# Reshaping a minibinder's interface with a bacterial ribonuclease regulator domain

We began with a 77-residue minibinder that laid one of its strands alongside a strand of its target, a bacterial Regulator of ribonuclease activity B domain-containing protein.

The target sequence: MGIFKFFSNEPKKFVPRESFVEITNRQLTMTPQTLMQLRKYNVTPEKELKLEFFFYTNTSAKADALATALLNRSYQVNHGPSASDKNIQIITGWTAKFPMNDSSVLEWTKDMCELGFEHDCEFDGWGTNPEQ

The starting binder: MIVKLKLEKPKKLTGFNLEIPAEEVIIKIEKIEAEDGPIYLIEFYYEEEEDGEKKSKRYIFGPTYLKQKELEALLKQ

At the centre, the backbones of binder I60 and G62 hydrogen-bonded to those of target T128 and W126. On one side of this pairing, binder I32, I39, L41 and I60 leaned on a helical stretch of the target, and binder E43 and R58 met target Y41. On the other, binder F61 rested on target F54. Just past the strand, binder residues 64 to 67 gathered around target D124.

Every structure and binding outcome here was predicted by computer, and none was measured. Each variant was made from the best design so far, which we will call the reference, and compared with it.

## E43→K/K57→S

With E43→K/K57→S, predicted affinity decreased sharply. Binder E43 had lain against target Y41 and hydrogen-bonded to it, while binder K57 only grazed target E131. The variant could not be placed reliably, so we have no new contacts to inspect. The charge reversal is the likelier culprit, though it was not tested alone.

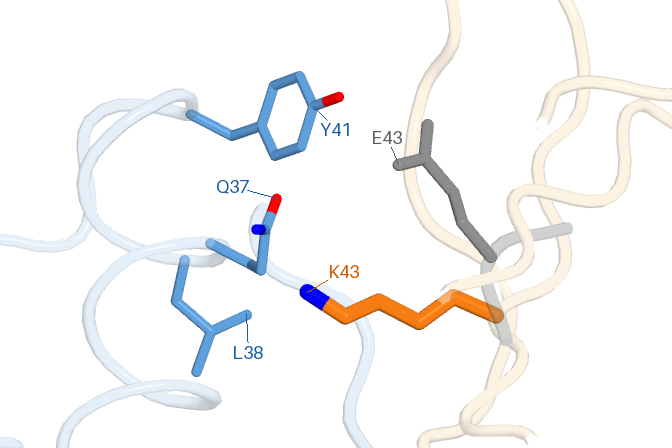
E43→K near target Q37, L38 and Y41, overlaid on the reference pose, with the old side chain gray, the new one orange and target residues blue. In every panel, a dashed line is a polar contact in that particular model; the text goes by what most predictions agree on, which may be fewer bonds.

## F16→L/E43→R

F16→L/E43→R also brought a large decrease in predicted affinity. Binder F16, in a loop, had only brushed target E52 and F54. Again no trustworthy pose emerged, and again a long, positive side chain had replaced the glutamate facing target Y41, which suggests that such residues suit the spot poorly.

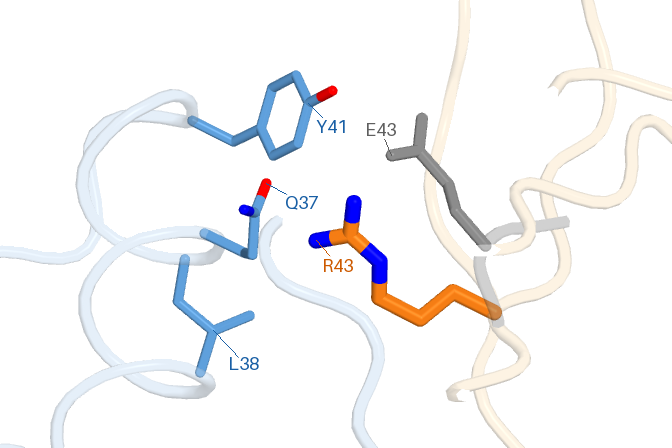
E43→R overlaid on the reference pose, with target Q37, L38 and Y41.

## R58→L/G62→Y/T64→N

Next came R58→L/G62→Y/T64→N, and predicted affinity decreased steeply. Binder L58 still touched target P130 but lost Y41, N129 and E131. Binder Y62 leaned on target R26 and M30 without glycine's backbone bond to W126, while binder N64 stayed with target D124. The binder shifted, perhaps because a ring needed room that glycine had not.

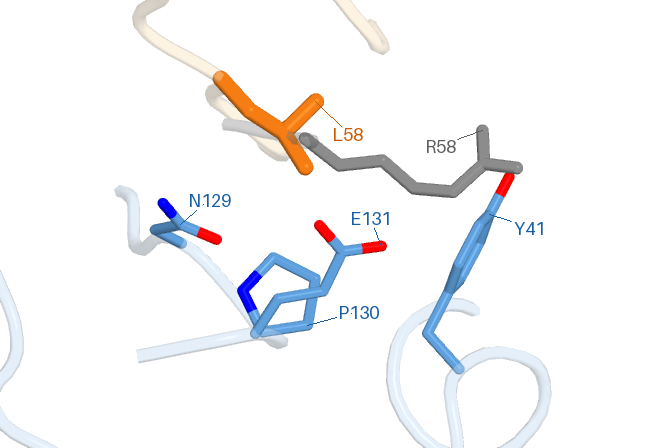
R58→L beside target Y41, N129, P130 and E131.

## L41→A/R58→P

Predicted affinity decreased greatly with L41→A/R58→P. Binder A41 no longer reached target T34. Binder P58 kept arginine's packing partners but lost the backbone hydrogen bonds to target N129 and E131, and the pose moved. Proline lacks an amide hydrogen and restricts the backbone, so it may have disturbed the pairing strand.

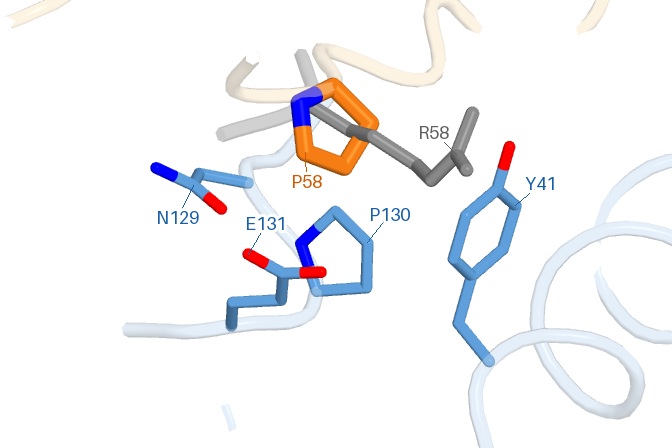
R58→P beside target Y41, N129, P130 and E131.

## F16→P/K67→L

F16→P/K67→L decreased predicted affinity. In the binder's helix, K67 had stretched across target F54 and Y56 and hydrogen-bonded to Y56. Leucine kept F54 and the backbone bond to target D124 but lost Y56, hinting that a polar tip helped here. Binder P16 made no lasting contact and may have shared the blame.

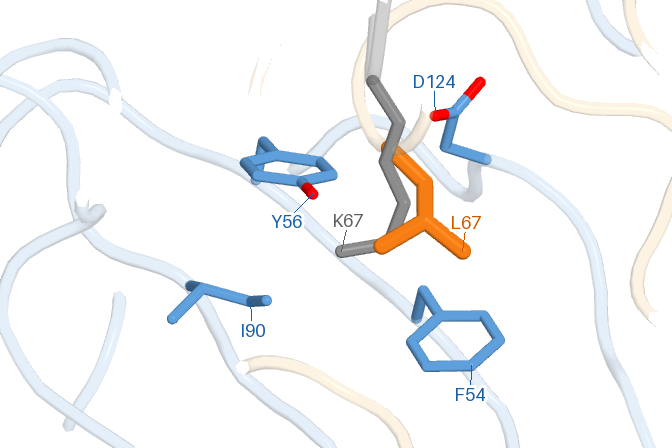
K67→L among target F54, Y56, I90 and D124.

## T14→K/E43→W/Y59→N

For T14→K/E43→W/Y59→N, the decrease in predicted affinity was large. Binder Y59 had hydrogen-bonded to target E52 and covered G127 and T128, and binder E43 had held target Y41, whereas binder T14 merely skimmed target A83. Replacing two engaged side chains may have been too much, but without a dependable pose we cannot say how.

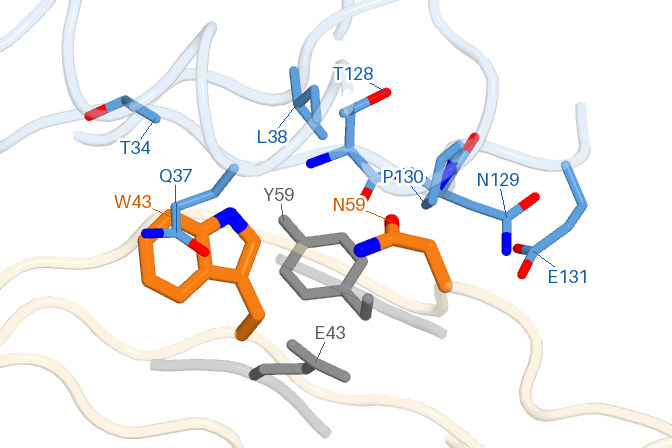
Y59→N and E43→W overlaid on the reference pose, with target T34, Q37, L38 and T128 to E131.

## L41→K/I60→V/F61→Y

The variant L41→K/I60→V/F61→Y showed a decrease in predicted affinity. Binder V60 preserved isoleucine's contacts, but binder Y61 held only target F54, letting go of W126 and G127. Binder K41 traded packing against target T34 for a faint touch on Q37. Thinner packing on both faces of the binder's sheet is a plausible explanation.

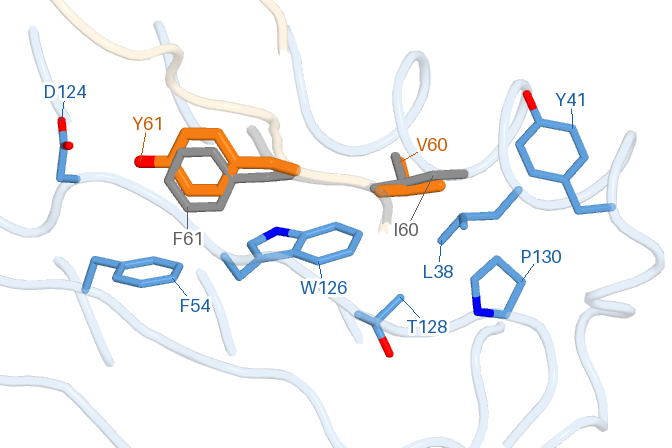
I60→V and F61→Y with target L38, Y41, F54, W126 and T128.

## T14→M/R58→S/K67→V

Predicted affinity also decreased with T14→M/R58→S/K67→V. Binder M14 found no steady partner. Binder S58 kept the backbone bonds and added a hydrogen bond to target E131, but no longer lay against Y41. Binder V67 still touched target F54 and Y56, yet could not hydrogen-bond to Y56, a loss it shared with leucine.

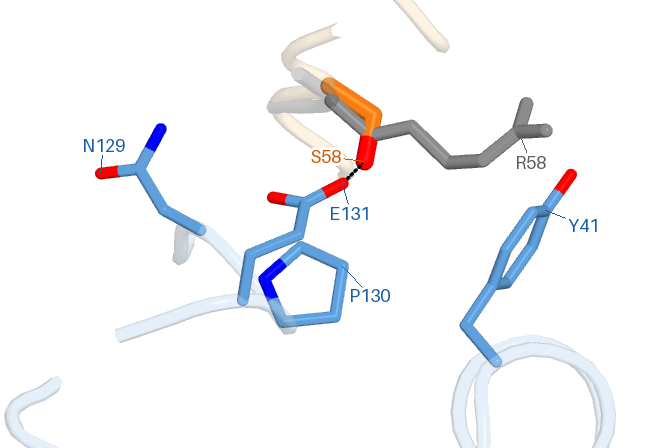
R58→S beside target Y41, N129, P130 and E131.

## E30→V/E43→M/L66→G

E30→V/E43→M/L66→G led to a decrease in predicted affinity. Binder V30 lost a marginal contact with target Q37, and binder M43 settled on Q37 in place of Y41. Binder G66 retained the backbone bond to target D124 but none of leucine's packing against Y56, E122 and D124. Glycine may also have loosened the binder's helix.

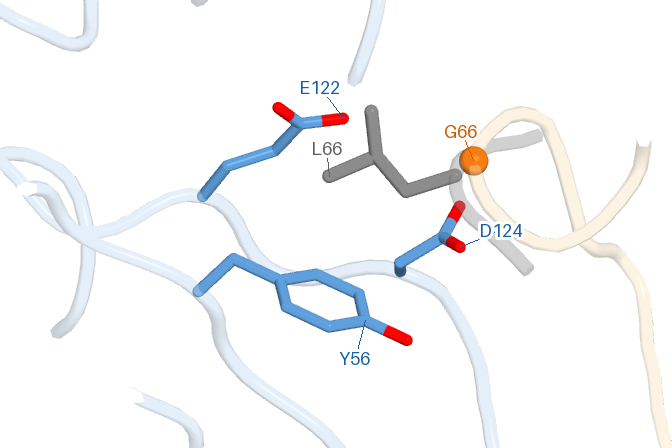
L66→G facing target Y56, E122 and D124.

## T14→W/I39→W/G62→I

With T14→W/I39→W/G62→I, predicted affinity decreased markedly. Binder W14 made no stable contact, and binder position 39 left target R26 and M30 for Q37. Binder I62 kept the backbone bond to target W126 while pressing against M30 and T34, and the pose shifted. Added bulk against the target's helix may have displaced the binder even with that bond intact.

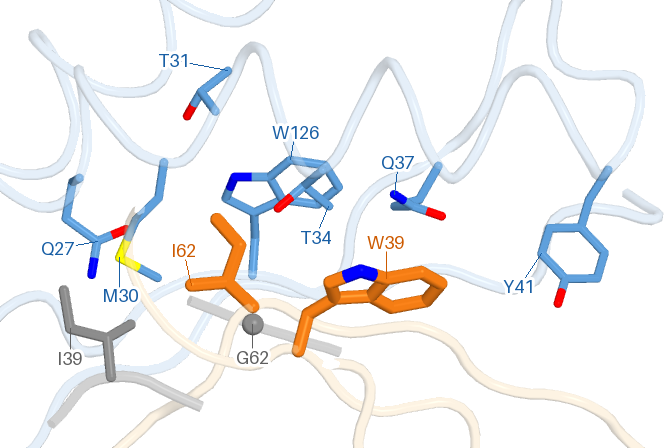
G62→I and I39→W near target M30, T34, Q37 and W126.

## L41→M/G62→A

L41→M/G62→A gave a decrease in predicted affinity. Binder M41 kept target T34 and added Q37. Binder A62 also touched T34, but its backbone bond to target W126 was gone. We might infer that even a methyl group crowded this position, although alanine was not tried alone.

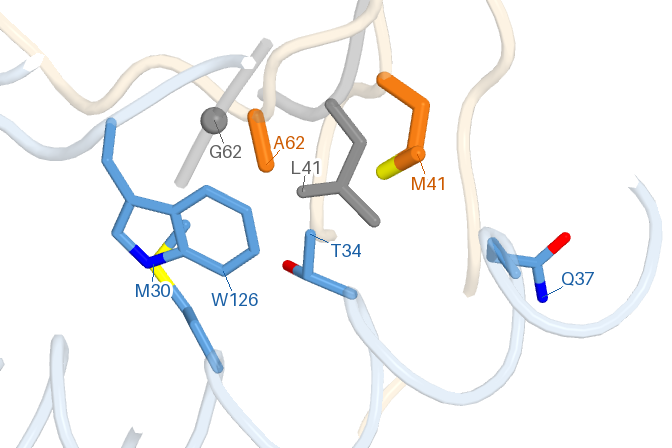
G62→A and L41→M with target M30, T34, Q37 and W126.

## I39→W/E43→D/R58→G

A large decrease in predicted affinity followed I39→W/E43→D/R58→G. Binder W39 held target R26 but lost M30. The shorter binder D43 only brushed target Q37, and binder G58 scarcely met the target's residues 128 to 130. Both positions had let go of target Y41, suggesting that reach mattered there as well as charge.

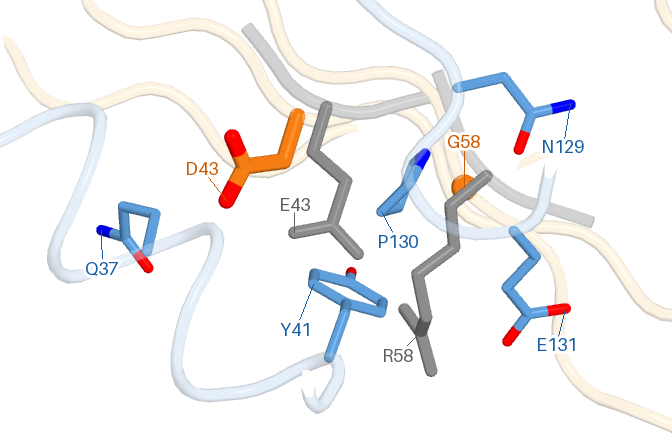
R58→G and E43→D with target Q37, Y41, N129, P130 and E131.

## E30→D/D36→E/Y59→G

Predicted affinity decreased for E30→D/D36→E/Y59→G. Binder D36, in a loop, had formed a salt bridge with target R26 while sitting near the like-charged E22. In a shifted pose, binder E36 lay against target R26, T29 and M30 without the bridge. Binder D30 and G59 made no steady contacts, so tyrosine's bond to target E52 was another possible cost.

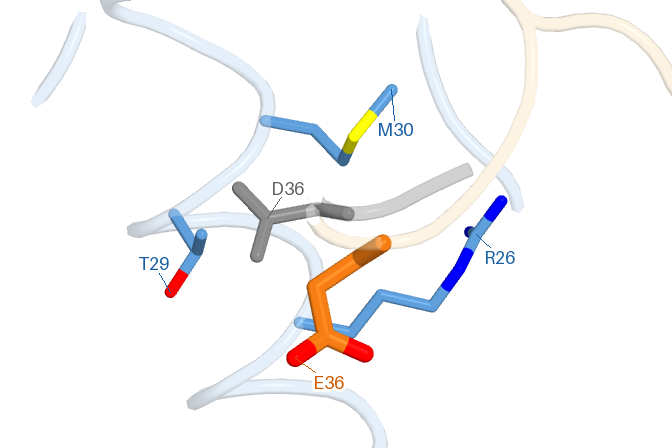
D36→E with target R26, T29 and M30, the old binder overlaid on the new pose.

## I60→S/K69→N

I60→S/K69→N decreased predicted affinity sharply. Binder K69 had no regular partner on the target, whereas binder I60 had nestled against target L38 and Y41 from the pairing strand. The variant's placement was too uncertain to read, but small, polar serine would be a poor substitute for that hydrophobic anchor.

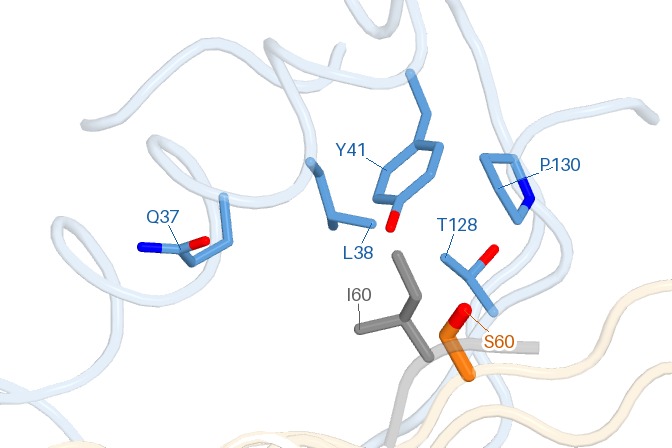
I60→S among target Q37, L38, Y41, T128 and P130.

## I60→T/G62→Y/Y65→D

After I60→T/G62→Y/Y65→D, predicted affinity again decreased greatly. Binder I60 and G62 had paired with the target's strand, and binder Y65 had bonded to target D124 through its backbone. No reliable pose was found. Polarity at 60 and bulk at 62 are both reasonable suspects, and we cannot separate them.

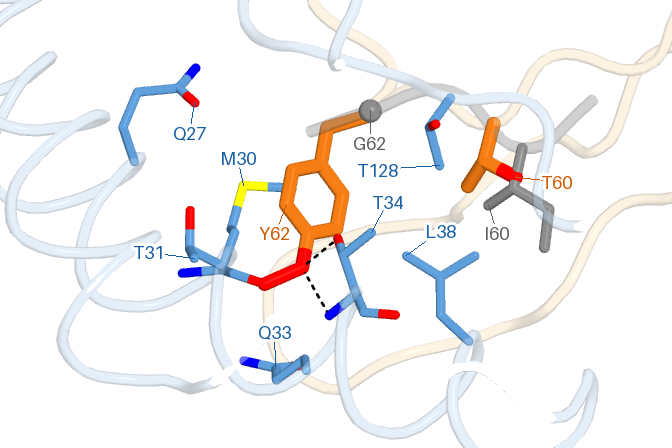
I60→T and G62→Y near target Q27, M30, T34, L38 and T128.

## D36→Y/P63→F/Y65→E

With D36→Y/P63→F/Y65→E, predicted affinity increased, and this variant replaced the starting design as the reference. Binder Y36 lay against target N25 and R26, giving up the salt bridge but also the like-charge encounter with E22. Binder P63 had contacted target Q27 and M30, whereas phenylalanine reached target F54 and G125. Binder E65 lost the backbone bond to target D124 and only grazed that residue and R26.

Less repulsion and new aromatic packing could each have helped. The changes arrived together, so none can take the credit, and all three were carried forward.

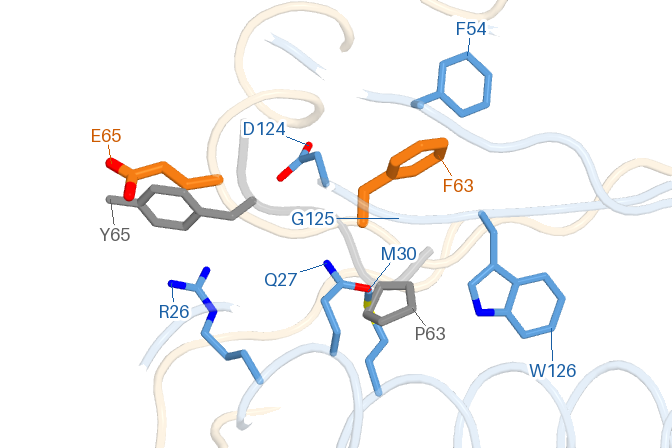
P63→F and Y65→E with target R26, Q27, M30, F54, D124 and G125.

## I2→V/K67→H

I2→V/K67→H increased predicted affinity further, and both changes joined the reference. Binder position 2 had no steady target contact before or after. Binder H67 did what lysine had done, covering target F54 and Y56, hydrogen-bonding to Y56 and keeping the backbone bond to D124. A ring with polar nitrogens plausibly suited this aromatic patch, though those unchanged contacts do not explain the gain.

Elsewhere, binder E65 gained a salt bridge to target R26 and binder N17 recovered a hydrogen bond to target T92, while binder F63 lost target F54.

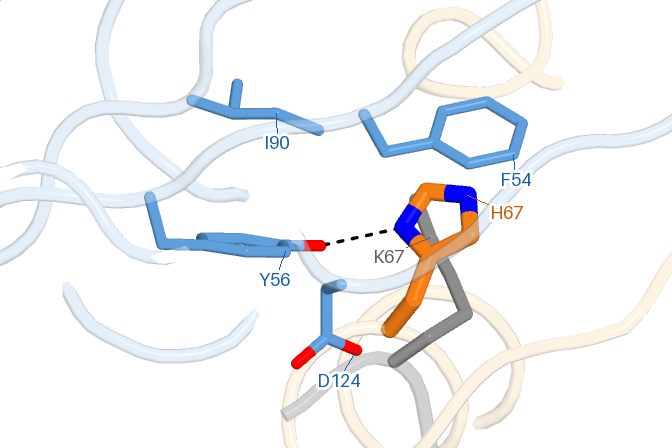
K67→H among target F54, Y56, I90 and D124.

## F16→V/L41→Y/F61→Y

Against this reference, F16→V/L41→Y/F61→Y decreased predicted affinity. Binder V16 remained marginal. The new tyrosine at binder position 41 hydrogen-bonded to the backbone of target M30, and binder Y61 bonded to target E52. Meanwhile, binder N17 lost target E52 and T92. The hydroxyl of Y61 may have competed for E52, a reminder that new contacts can come at the expense of existing ones.

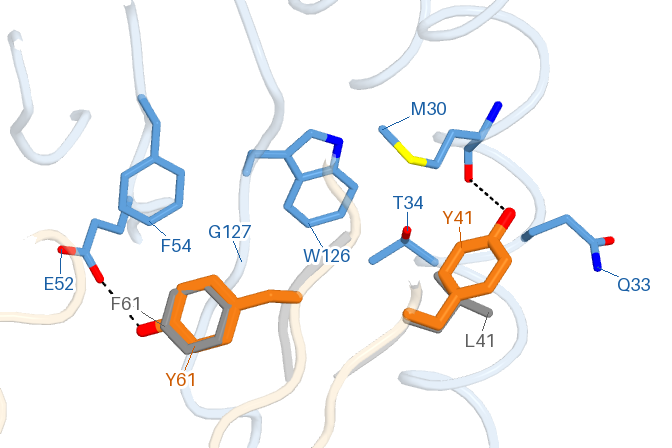
F61→Y and L41→Y with target M30, Q33, T34, E52, F54, W126 and G127.

## The overall best design and what the target wants

The best design carried I2→V/D36→Y/P63→F/Y65→E/K67→H. Its predicted affinity had increased greatly over the start, and its interface was modelled with confidence.

Its sequence: MVVKLKLEKPKKLTGFNLEIPAEEVIIKIEKIEAEYGPIYLIEFYYEEEEDGEKKSKRYIFGFTELHQKELEALLKQ

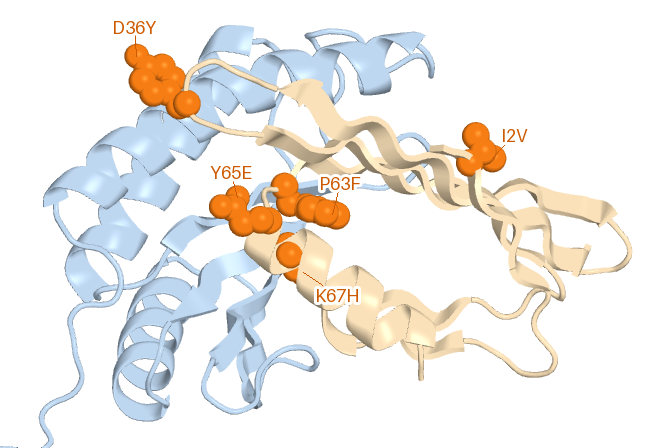
The whole final complex, with the target pale blue, the binder pale orange and the side chains that differ from the start as orange spheres.

So what should we take away? Every variant combined changes, so our lessons about single positions remain inferences. Above all, the predictions favored a binder strand paired with target W126 and T128. That meant a hydrophobic isoleucine at binder position 60 against target L38 and Y41, phenylalanine at binder position 61 against target F54, and glycine at 62.

Around that strand, they favored binder I39 and L41 on the target's helix, binder E43 and R58 reaching target Y41, binder Y59 beside the paired strand, and binder N17 bonded to target E52 and T92. In the binder's helix, they preferred leucine at 66 and a residue at 67 able both to pack and to hydrogen-bond with target Y56, while binder E70 held target S82 and S84. Aromatics at binder positions 36 and 63, with glutamate at 65, were favored as a set.

The changes to avoid in the binder, as far as these predictions went, were any side chain at 62, small polar residues at 60, tyrosine at 61, tryptophan at 39, positive charge at 43, purely aliphatic residues at 67, and shorter side chains at 58 or 59.